Tuning an antibody Fv against a DUF4926 domain-containing protein

Target, the DUF4926 domain-containing protein: MTLELYQDVALICDLPEYNLRAGDIATLIDFVPHPRNGEEGCILEIFNAVGESLAVITVPRSKVEVLRSDEILSVRSLVKSS

Starting Fv: VH: QVQLQESGPGLVKPSETLSLTCTVSGFSISDYKLHWVRQAPGKGLEWLGVINSEGNTEYNTPFTSRLTISVDTSKNQFSLKLSSVTAADTAVYYCARNGMTPDFHWGQGTLVTVSS VL: EIVLTQSPDFQSVTPKEKVTITCRASQSVYKILHWYQQKPDQSPKLLIKHATKLESGIPSRFSGSGSGTDFTLTINSLEAEDAATYYCQQEIFDLYTFGQGTKLEIK

Predicted structure:
């Protein structure tokens, strides 16, 4: 399956510094080259459950995957760390 | 409240290792990206590097052979070691953190002079 | 490596004038570009995040625009307290860089 801009994608690993976990949903905004010729990046926008933007982050393409028809979404409470 | 404070020697001799510690309060360092930034007198900001919540580091290219950033979670501290210093390494050194949002929360900064 | 080039390096301005500072990136950073203000002997202060979003507590005379490689910070009616050095910053893949800075002085 192919990643498409402006579709929702799932994280496949935890990103603790962003308070994000595997299975969290983000919107794929754009692709960017790696500044040091590493893996191509995905620019993701992270929204809370009511549609407010929380963050815009860059992750390697391999850390996201397309949503599948055999998946169902659920809610996770955000834990405040500070 | 969130606070970061740099500490370490203000004077370091050429060829030796510059060592600084950032002591933090009001947050857990394991939940944030932790940075060192410096500014030579009269010059611009120079990002040195970052350590993330997983302990992975990224260093600015000129410093990859000389810079080590590390964390001591038991003391709520993170540190910088810059080896083989010269007069060009004289600067104000800042520690900082950021997380989900891009805004750095900065320390006060500490001047380190490299001189014989 | 992503290089950020600011223009101008220095500008002397009269209060109440509109000031424009530019930042050009050597490759696209989308909107992952931020503007900082630094006054003498102080830590930098975030003004604008993600190219256009005004940080809480920052006066509305500050605004940002741009995407990709070309970005602008605008001060609409300069105040005396705005005399400072301004930096753009990007953070693609946690590989942060700052522009060289733009110093604003009051005539």
């Amino acid at each position: 399956m192919t990643l498409e801009l402006y579709q929702d994608v799932a994280l496949i690993c935890d990103l603790p510094e962003y308070n994000l976990r595997a299975g969290d949903i983000a919107t794929l905004i754009d692709f960017v080259p790696h500044p040091r010729n590493g893996e191509e990046g995905c620019i993701l926008e992270i929204f809370n459950a009511v549609g407010e933007s929380l963050a815009v982050i860059t992750v390697p393409r391999s850390k996201v995957e397309v949503l599948r028809s055999d998946e169902i979404l659920s809610v996770r409470s955000l834990v405040k760390s500070s | 409240q969130v606070q970061l404070q740099e500490s370490g020697p203000g004077l370091v001799k050429p060829s030796e290792t510059l060592s600084l510690t950032c002591t933090v309060s009001g947050f857990s360092i394991s939940d944030y990206k932790l940075h060192w930034v410096r500014q030579a007198p009269g010059k611009g900001l120079e990002w040195l590097g970052v350590i993330n919540s997983e302990g992975n580091t990224e260093y600015n290219t000129p410093f990859t052979s000389r810079l080590t950033i590390s964390v001591d979670t038991s003391k709520n501290q993170f540190s910088l070691k810059l080896s083989s210093v010269t007069a060009a390494d004289t600067a104000v050194y800042y520690c900082a953190r950021n997380g989900m949002t891009p805004d750095f929360h900065w320390g006060q900064g500490t001047l380190v002079t490299v001189s014989s | 490596e992503i290089v950020l080039t600011q223009s101008p390096d220095f500008q002397s301005v009269t209060p109440k004038e509109k000031v424009t500072i530019t930042c050009r990136a050597s490759q696209s950073v989308y909107k992952i570009l931020h503007w900082y203000q630094q006054k003498p002997d102080q830590s930098p202060k975030l003004l604008i995040k993600h190219a256009t979003k005004l940080e809480s507590g920052i006066p509305s005379r500050f605004s940002g625009s741009g995407s990709g490689t070309d970005f602008t910070l605008t001060i609409n009616s300069l105040e005396a307290e705005d005399a400072a050095t301004y930096y753009c910053q990007q953070e693609i893949f946690d590989l942060y860089t700052f522009g060289q800075g733009t110093k604003l002085e009051i005539k």

The site combines a helical patch (P16, E17, Y18), a largely nonpolar strand surface (including I29, V32, I43 and L54 to P60), and a loop from P33 to R36. Binder residues are marked heavy or light, and unmarked residues are the target's. Numbering is sequential along each chain. All structures and outcomes here are computed predictions, not measurements, and real binding may differ.

1. Q: If the mutant with heavy S53K and light F93T were made, would it lose grip on the target? A: Yes, its predicted grip loosens greatly. At the start, heavy S53 in CDR-H2 touches P16 and hydrogen-bonds to E17, while light F93 in CDR-L3 lies against H34, P35, E40, G41 and T58 to P60. The mutant cannot be placed reliably, so its contacts are unknown and neither swap can be singled out. The starting design remains the current lead.

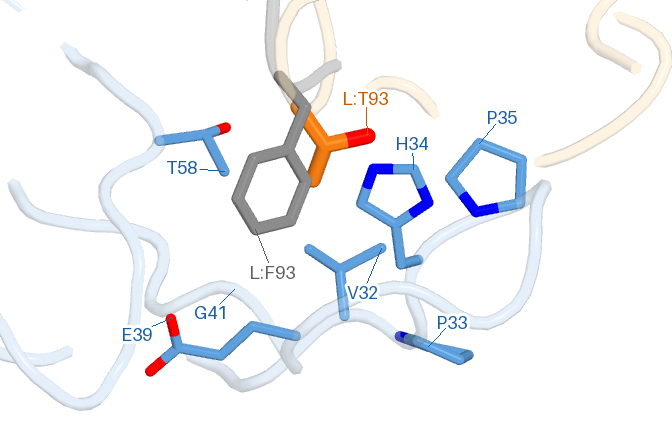
Light F93T near H34, P35 and T58, with the old side chain gray, the new one orange and target residues blue. Throughout, dashed lines are the polar contacts of just the one model drawn; the text follows the consensus of the predictions, so the two can differ.

2. Q: In the model, do heavy G99H and light I92V tighten or loosen the complex? A: Neither; it holds about as well. Heavy position 99 in CDR-H3 only grazes the helix with either residue, and valine in CDR-L3 keeps isoleucine's contact with P35. Small gains and losses elsewhere may cancel.

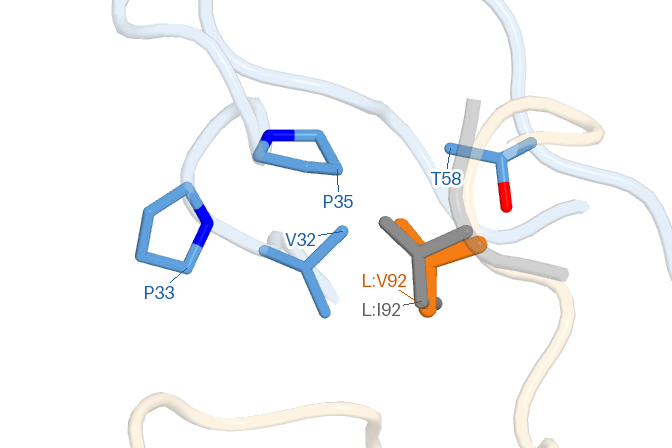
Light I92V beside target V32, P33, P35 and T58.

3. Q: Is the mutant with heavy Y32K and light F93P a stronger binder than the current lead? A: No, it is predicted to be far weaker. In CDR-H1, lysine turns tyrosine's faint contacts with S81 and S82 into hydrogen bonds. Light P93, however, reaches only V32, P35 and T58, and light E1 and light I2 let go of P35. Proline may distort CDR-L3, though its effect is not isolated.

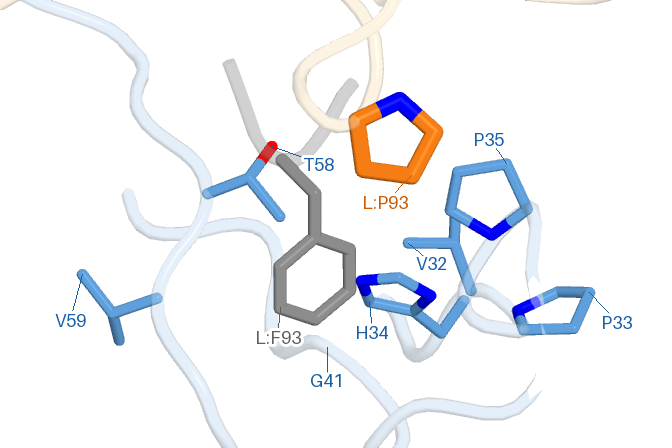
Light F93P with target V32, H34, P35 and T58.

4. Q: Would light F93S alone cost the binder its grip? A: No, the expected grip stays about the same. Serine keeps only the H34 contact, while heavy E54 gains a salt bridge to K63. The contacts do not readily explain this tolerance, but the aromatic ring appears dispensable.

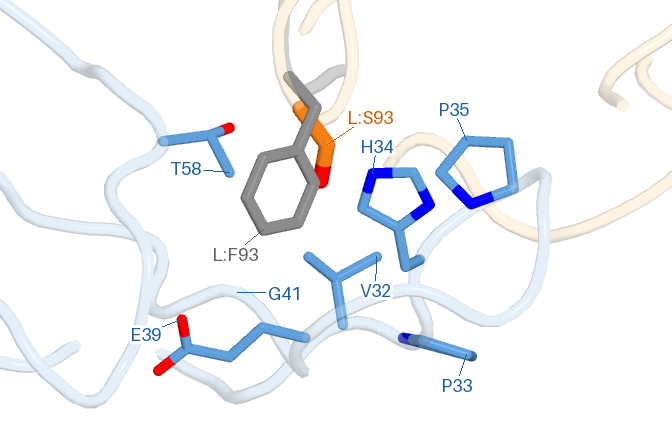
Light F93S with target H34, P35, G41 and T58.

5. Q: Do heavy S53I and light I92V tighten or loosen the modelled complex? A: Neither, to any clear degree. Heavy I53 trades serine's hydrogen bond to E17 for packing against it and still meets P16, while light V92 retains P35. That hydrogen bond seems replaceable.

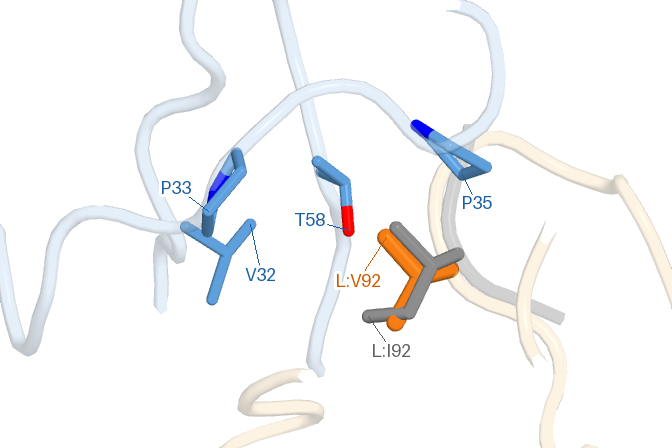
Light I92V with target V32, P33, P35 and T58.

6. Q: Is light F93H a stronger binder than the current lead? A: No, it is predicted to be roughly equivalent. Histidine hydrogen-bonds to the backbone of V32 and P33 and keeps H34, P35 and T58, but gives up contacts including V59 and P60. The polar gains may offset the lost packing.

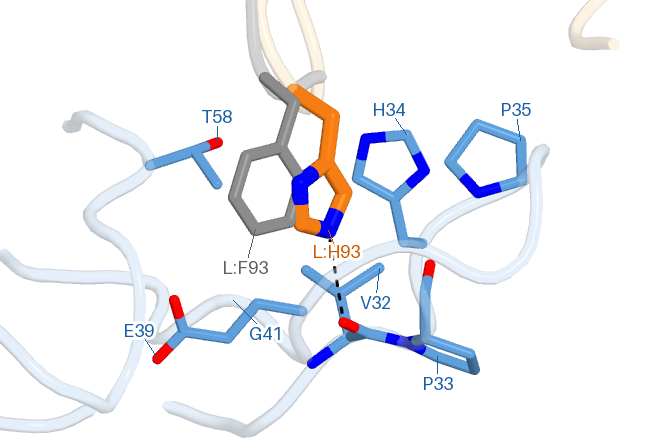
Light F93H among target V32, P33, H34, P35 and T58.

7. Q: If heavy K33L and light E91D were made together, would the binder lose grip? A: No, its predicted grip tightens, and this becomes the current lead. Heavy L33 in CDR-H1 rests on E17 and Y18 as lysine does, without the hydrogen bond to Y18, which now bonds to light D94. Light position 91 in CDR-L3 makes no lasting contact either way. Leucine may avoid the cost of burying a charge, but the gain belongs to the pair.

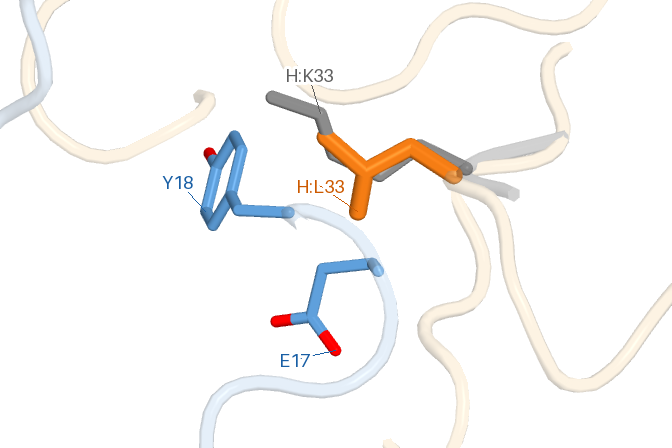
Heavy K33L beside target E17 and Y18.

8. Q: In the model, does light F93L tighten or loosen the complex? A: It tightens it, and the swap joins the current lead. Leucine keeps H34, G41 and T58 to P60, drops P35 and E40, and adds a hydrogen bond from its backbone to T58. A smaller nonpolar side chain may let the loop settle better against the strand.

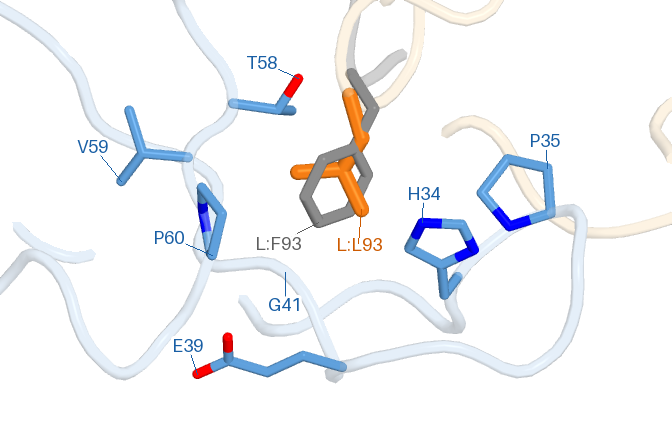
Light F93L with target H34, G41, T58, V59 and P60.

9. Q: Does the mutant with heavy T101S and light D91E bind more strongly than the current lead? A: No, its computed binding is about equal. Heavy position 101 in CDR-H3 loses a glancing touch on L54, and light position 91 brushes T58 with either acid. Restoring glutamate at little apparent cost hints that heavy K33L matters more in mutant 7.

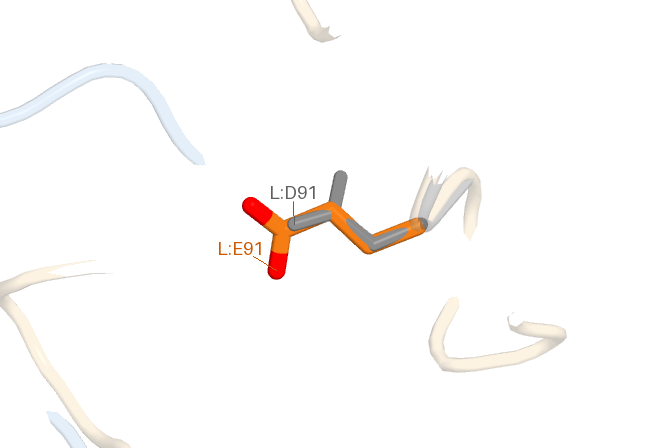
Light D91E, with no target residue near enough to draw.

10. Q: Would a mutant carrying heavy D31G and light I92P lose grip? A: Yes, its grip is expected to loosen. Glycine in CDR-H1 forfeits the salt bridge from heavy D31 to K80, and light P92 keeps V32 but loses P35. Heavy S53 also leaves the helix. Either swap could be responsible.

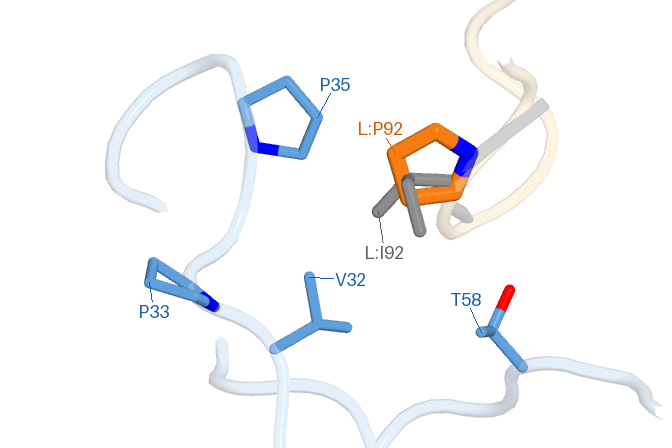
Light I92P near target V32, P33, P35 and T58.

11. Q: Do heavy T101G and light L93F tighten or loosen the modelled complex? A: They loosen it. Glycine removes a faint contact with L54. Phenylalanine regains P35 and E40 but loses the backbone hydrogen bond to T58. This agrees with mutant 8: touching more residues need not mean fitting better.

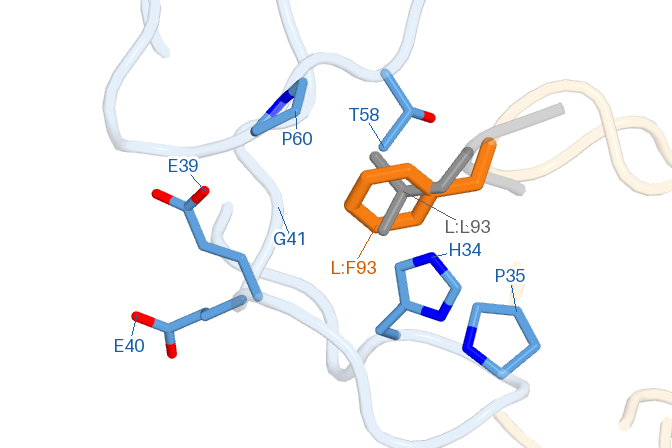
Light L93F with target H34, P35, E40, T58 and P60.

12. Q: Is the mutant with heavy D103E and light D94L a stronger binder than the current lead? A: Yes, it is predicted to be stronger, and both swaps are kept. Heavy position 103 in CDR-H3 has no stable contact before or after. In CDR-L3, light L94 gives up aspartate's hydrogen bond and merely skims Y18. Heavy N52 replaces heavy S53 in bonding to E17, and heavy E58 loses its salt bridge to R36. Light D94 starts out close to the likewise negative E17, so relief of repulsion is a plausible but unproven cause.

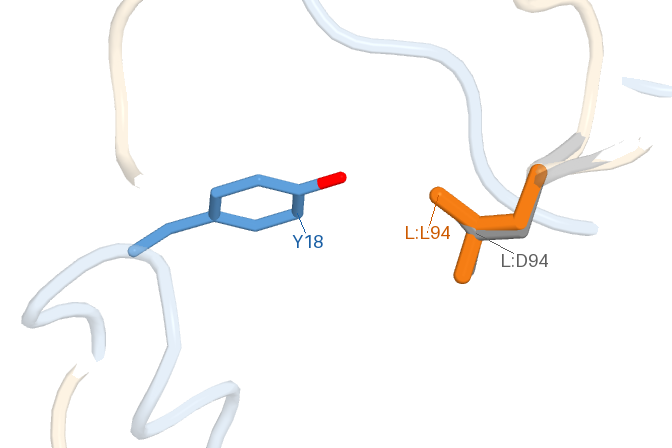
Light D94L beside target Y18.

13. Q: If light L93G were made, would the binder lose grip? A: Yes, its predicted grip loosens sharply. Leucine's broad packing and its bond to T58 give way to slight touches on V32 and T58. The binder shifts, breaking the salt bridges from heavy D31 to K80 and light E1 to R36. Since serine is tolerated here in the starting design, glycine's flexibility may matter beyond the lost packing.

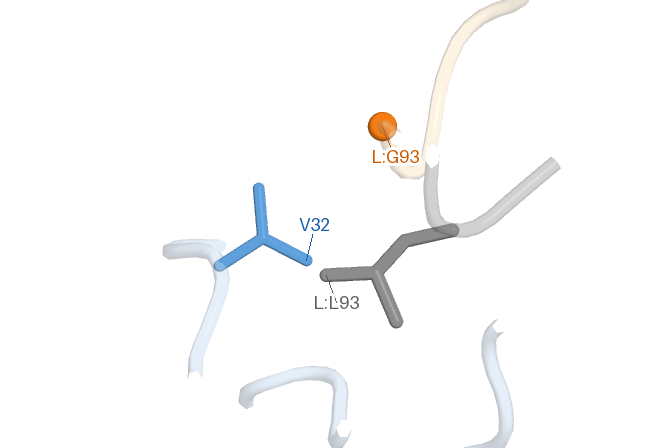
Light L93G near target V32, with the old binder laid onto the new pose.

14. Q: In the model, does light L94Y tighten or loosen the complex? A: Neither; it holds about equally, so leucine stays. Tyrosine packs against E17 and Y18 and hydrogen-bonds to E17, where leucine hardly reaches the helix. The extra contacts bring no clear gain, suggesting that being uncharged matters more here.

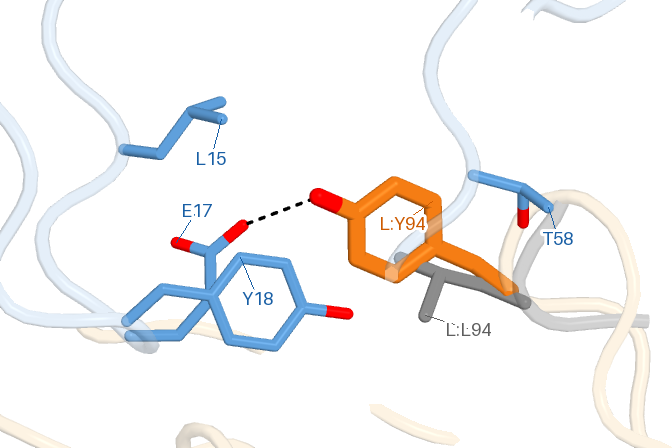
Light L94Y with target L15, E17, Y18 and T58.

15. Q: Do light Q27Y and light I92E make a stronger binder than the current lead? A: No, predicted binding is far weaker. In CDR-L1, tyrosine replaces glutamine's hydrogen bond to the P33 backbone with packing. Light E92 keeps V32 but loses P35. A charge is probably costly on this nonpolar patch, though the two swaps are not separated.

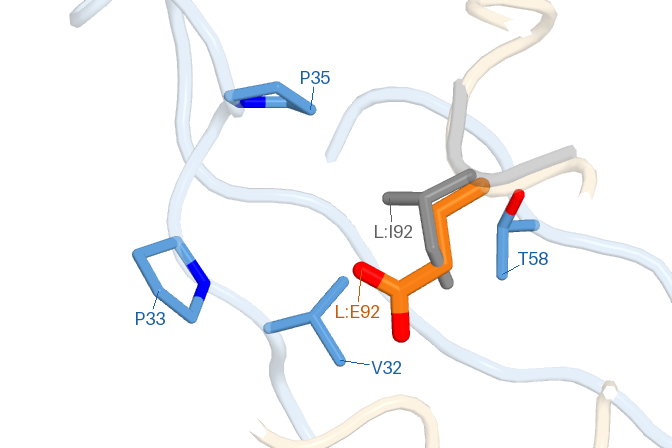
Light I92E beside target V32, P33, P35 and T58.

The best design is mutant 12, predicted to bind far better than the start. It carries heavy K33L and D103E with light E91D, F93L and D94L.

Final Fv: VH: QVQLQESGPGLVKPSETLSLTCTVSGFSISDYLLHWVRQAPGKGLEWLGVINSEGNTEYNTPFTSRLTISVDTSKNQFSLKLSSVTAADTAVYYCARNGMTPEFHWGQGTLVTVSS VL: EIVLTQSPDFQSVTPKEKVTITCRASQSVYKILHWYQQKPDQSPKLLIKHATKLESGIPSRFSGSGSGTDFTLTINSLEAEDAATYYCQQDILLLYTFGQGTKLEIK

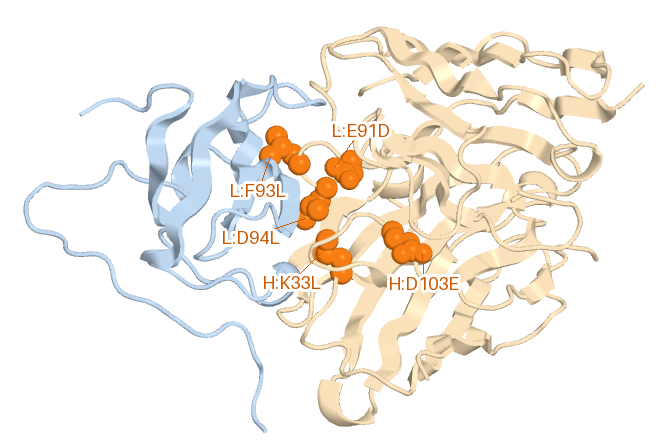
The final complex, with the target pale blue, the binder pale orange and the changed side chains as orange spheres.

What does this target want from a binder? The predictions favor a nonpolar CDR-L3: isoleucine or valine at light 92 against P35, leucine at light 93 between H34 and the T58 strand, and an uncharged leucine or tyrosine at light 94 near E17. On the helix, they lean toward leucine at heavy 33. The favored design also keeps light Y30, light I32 and heavy M100 on the nonpolar strands and light L95 on P35 and R36, with polar links from heavy D31 to K80, light E1 to R36 and light Q27 to P33. The predictions disfavor glycine at light 93 and, on the weaker evidence of paired swaps, proline or threonine there and proline or glutamate at light 92.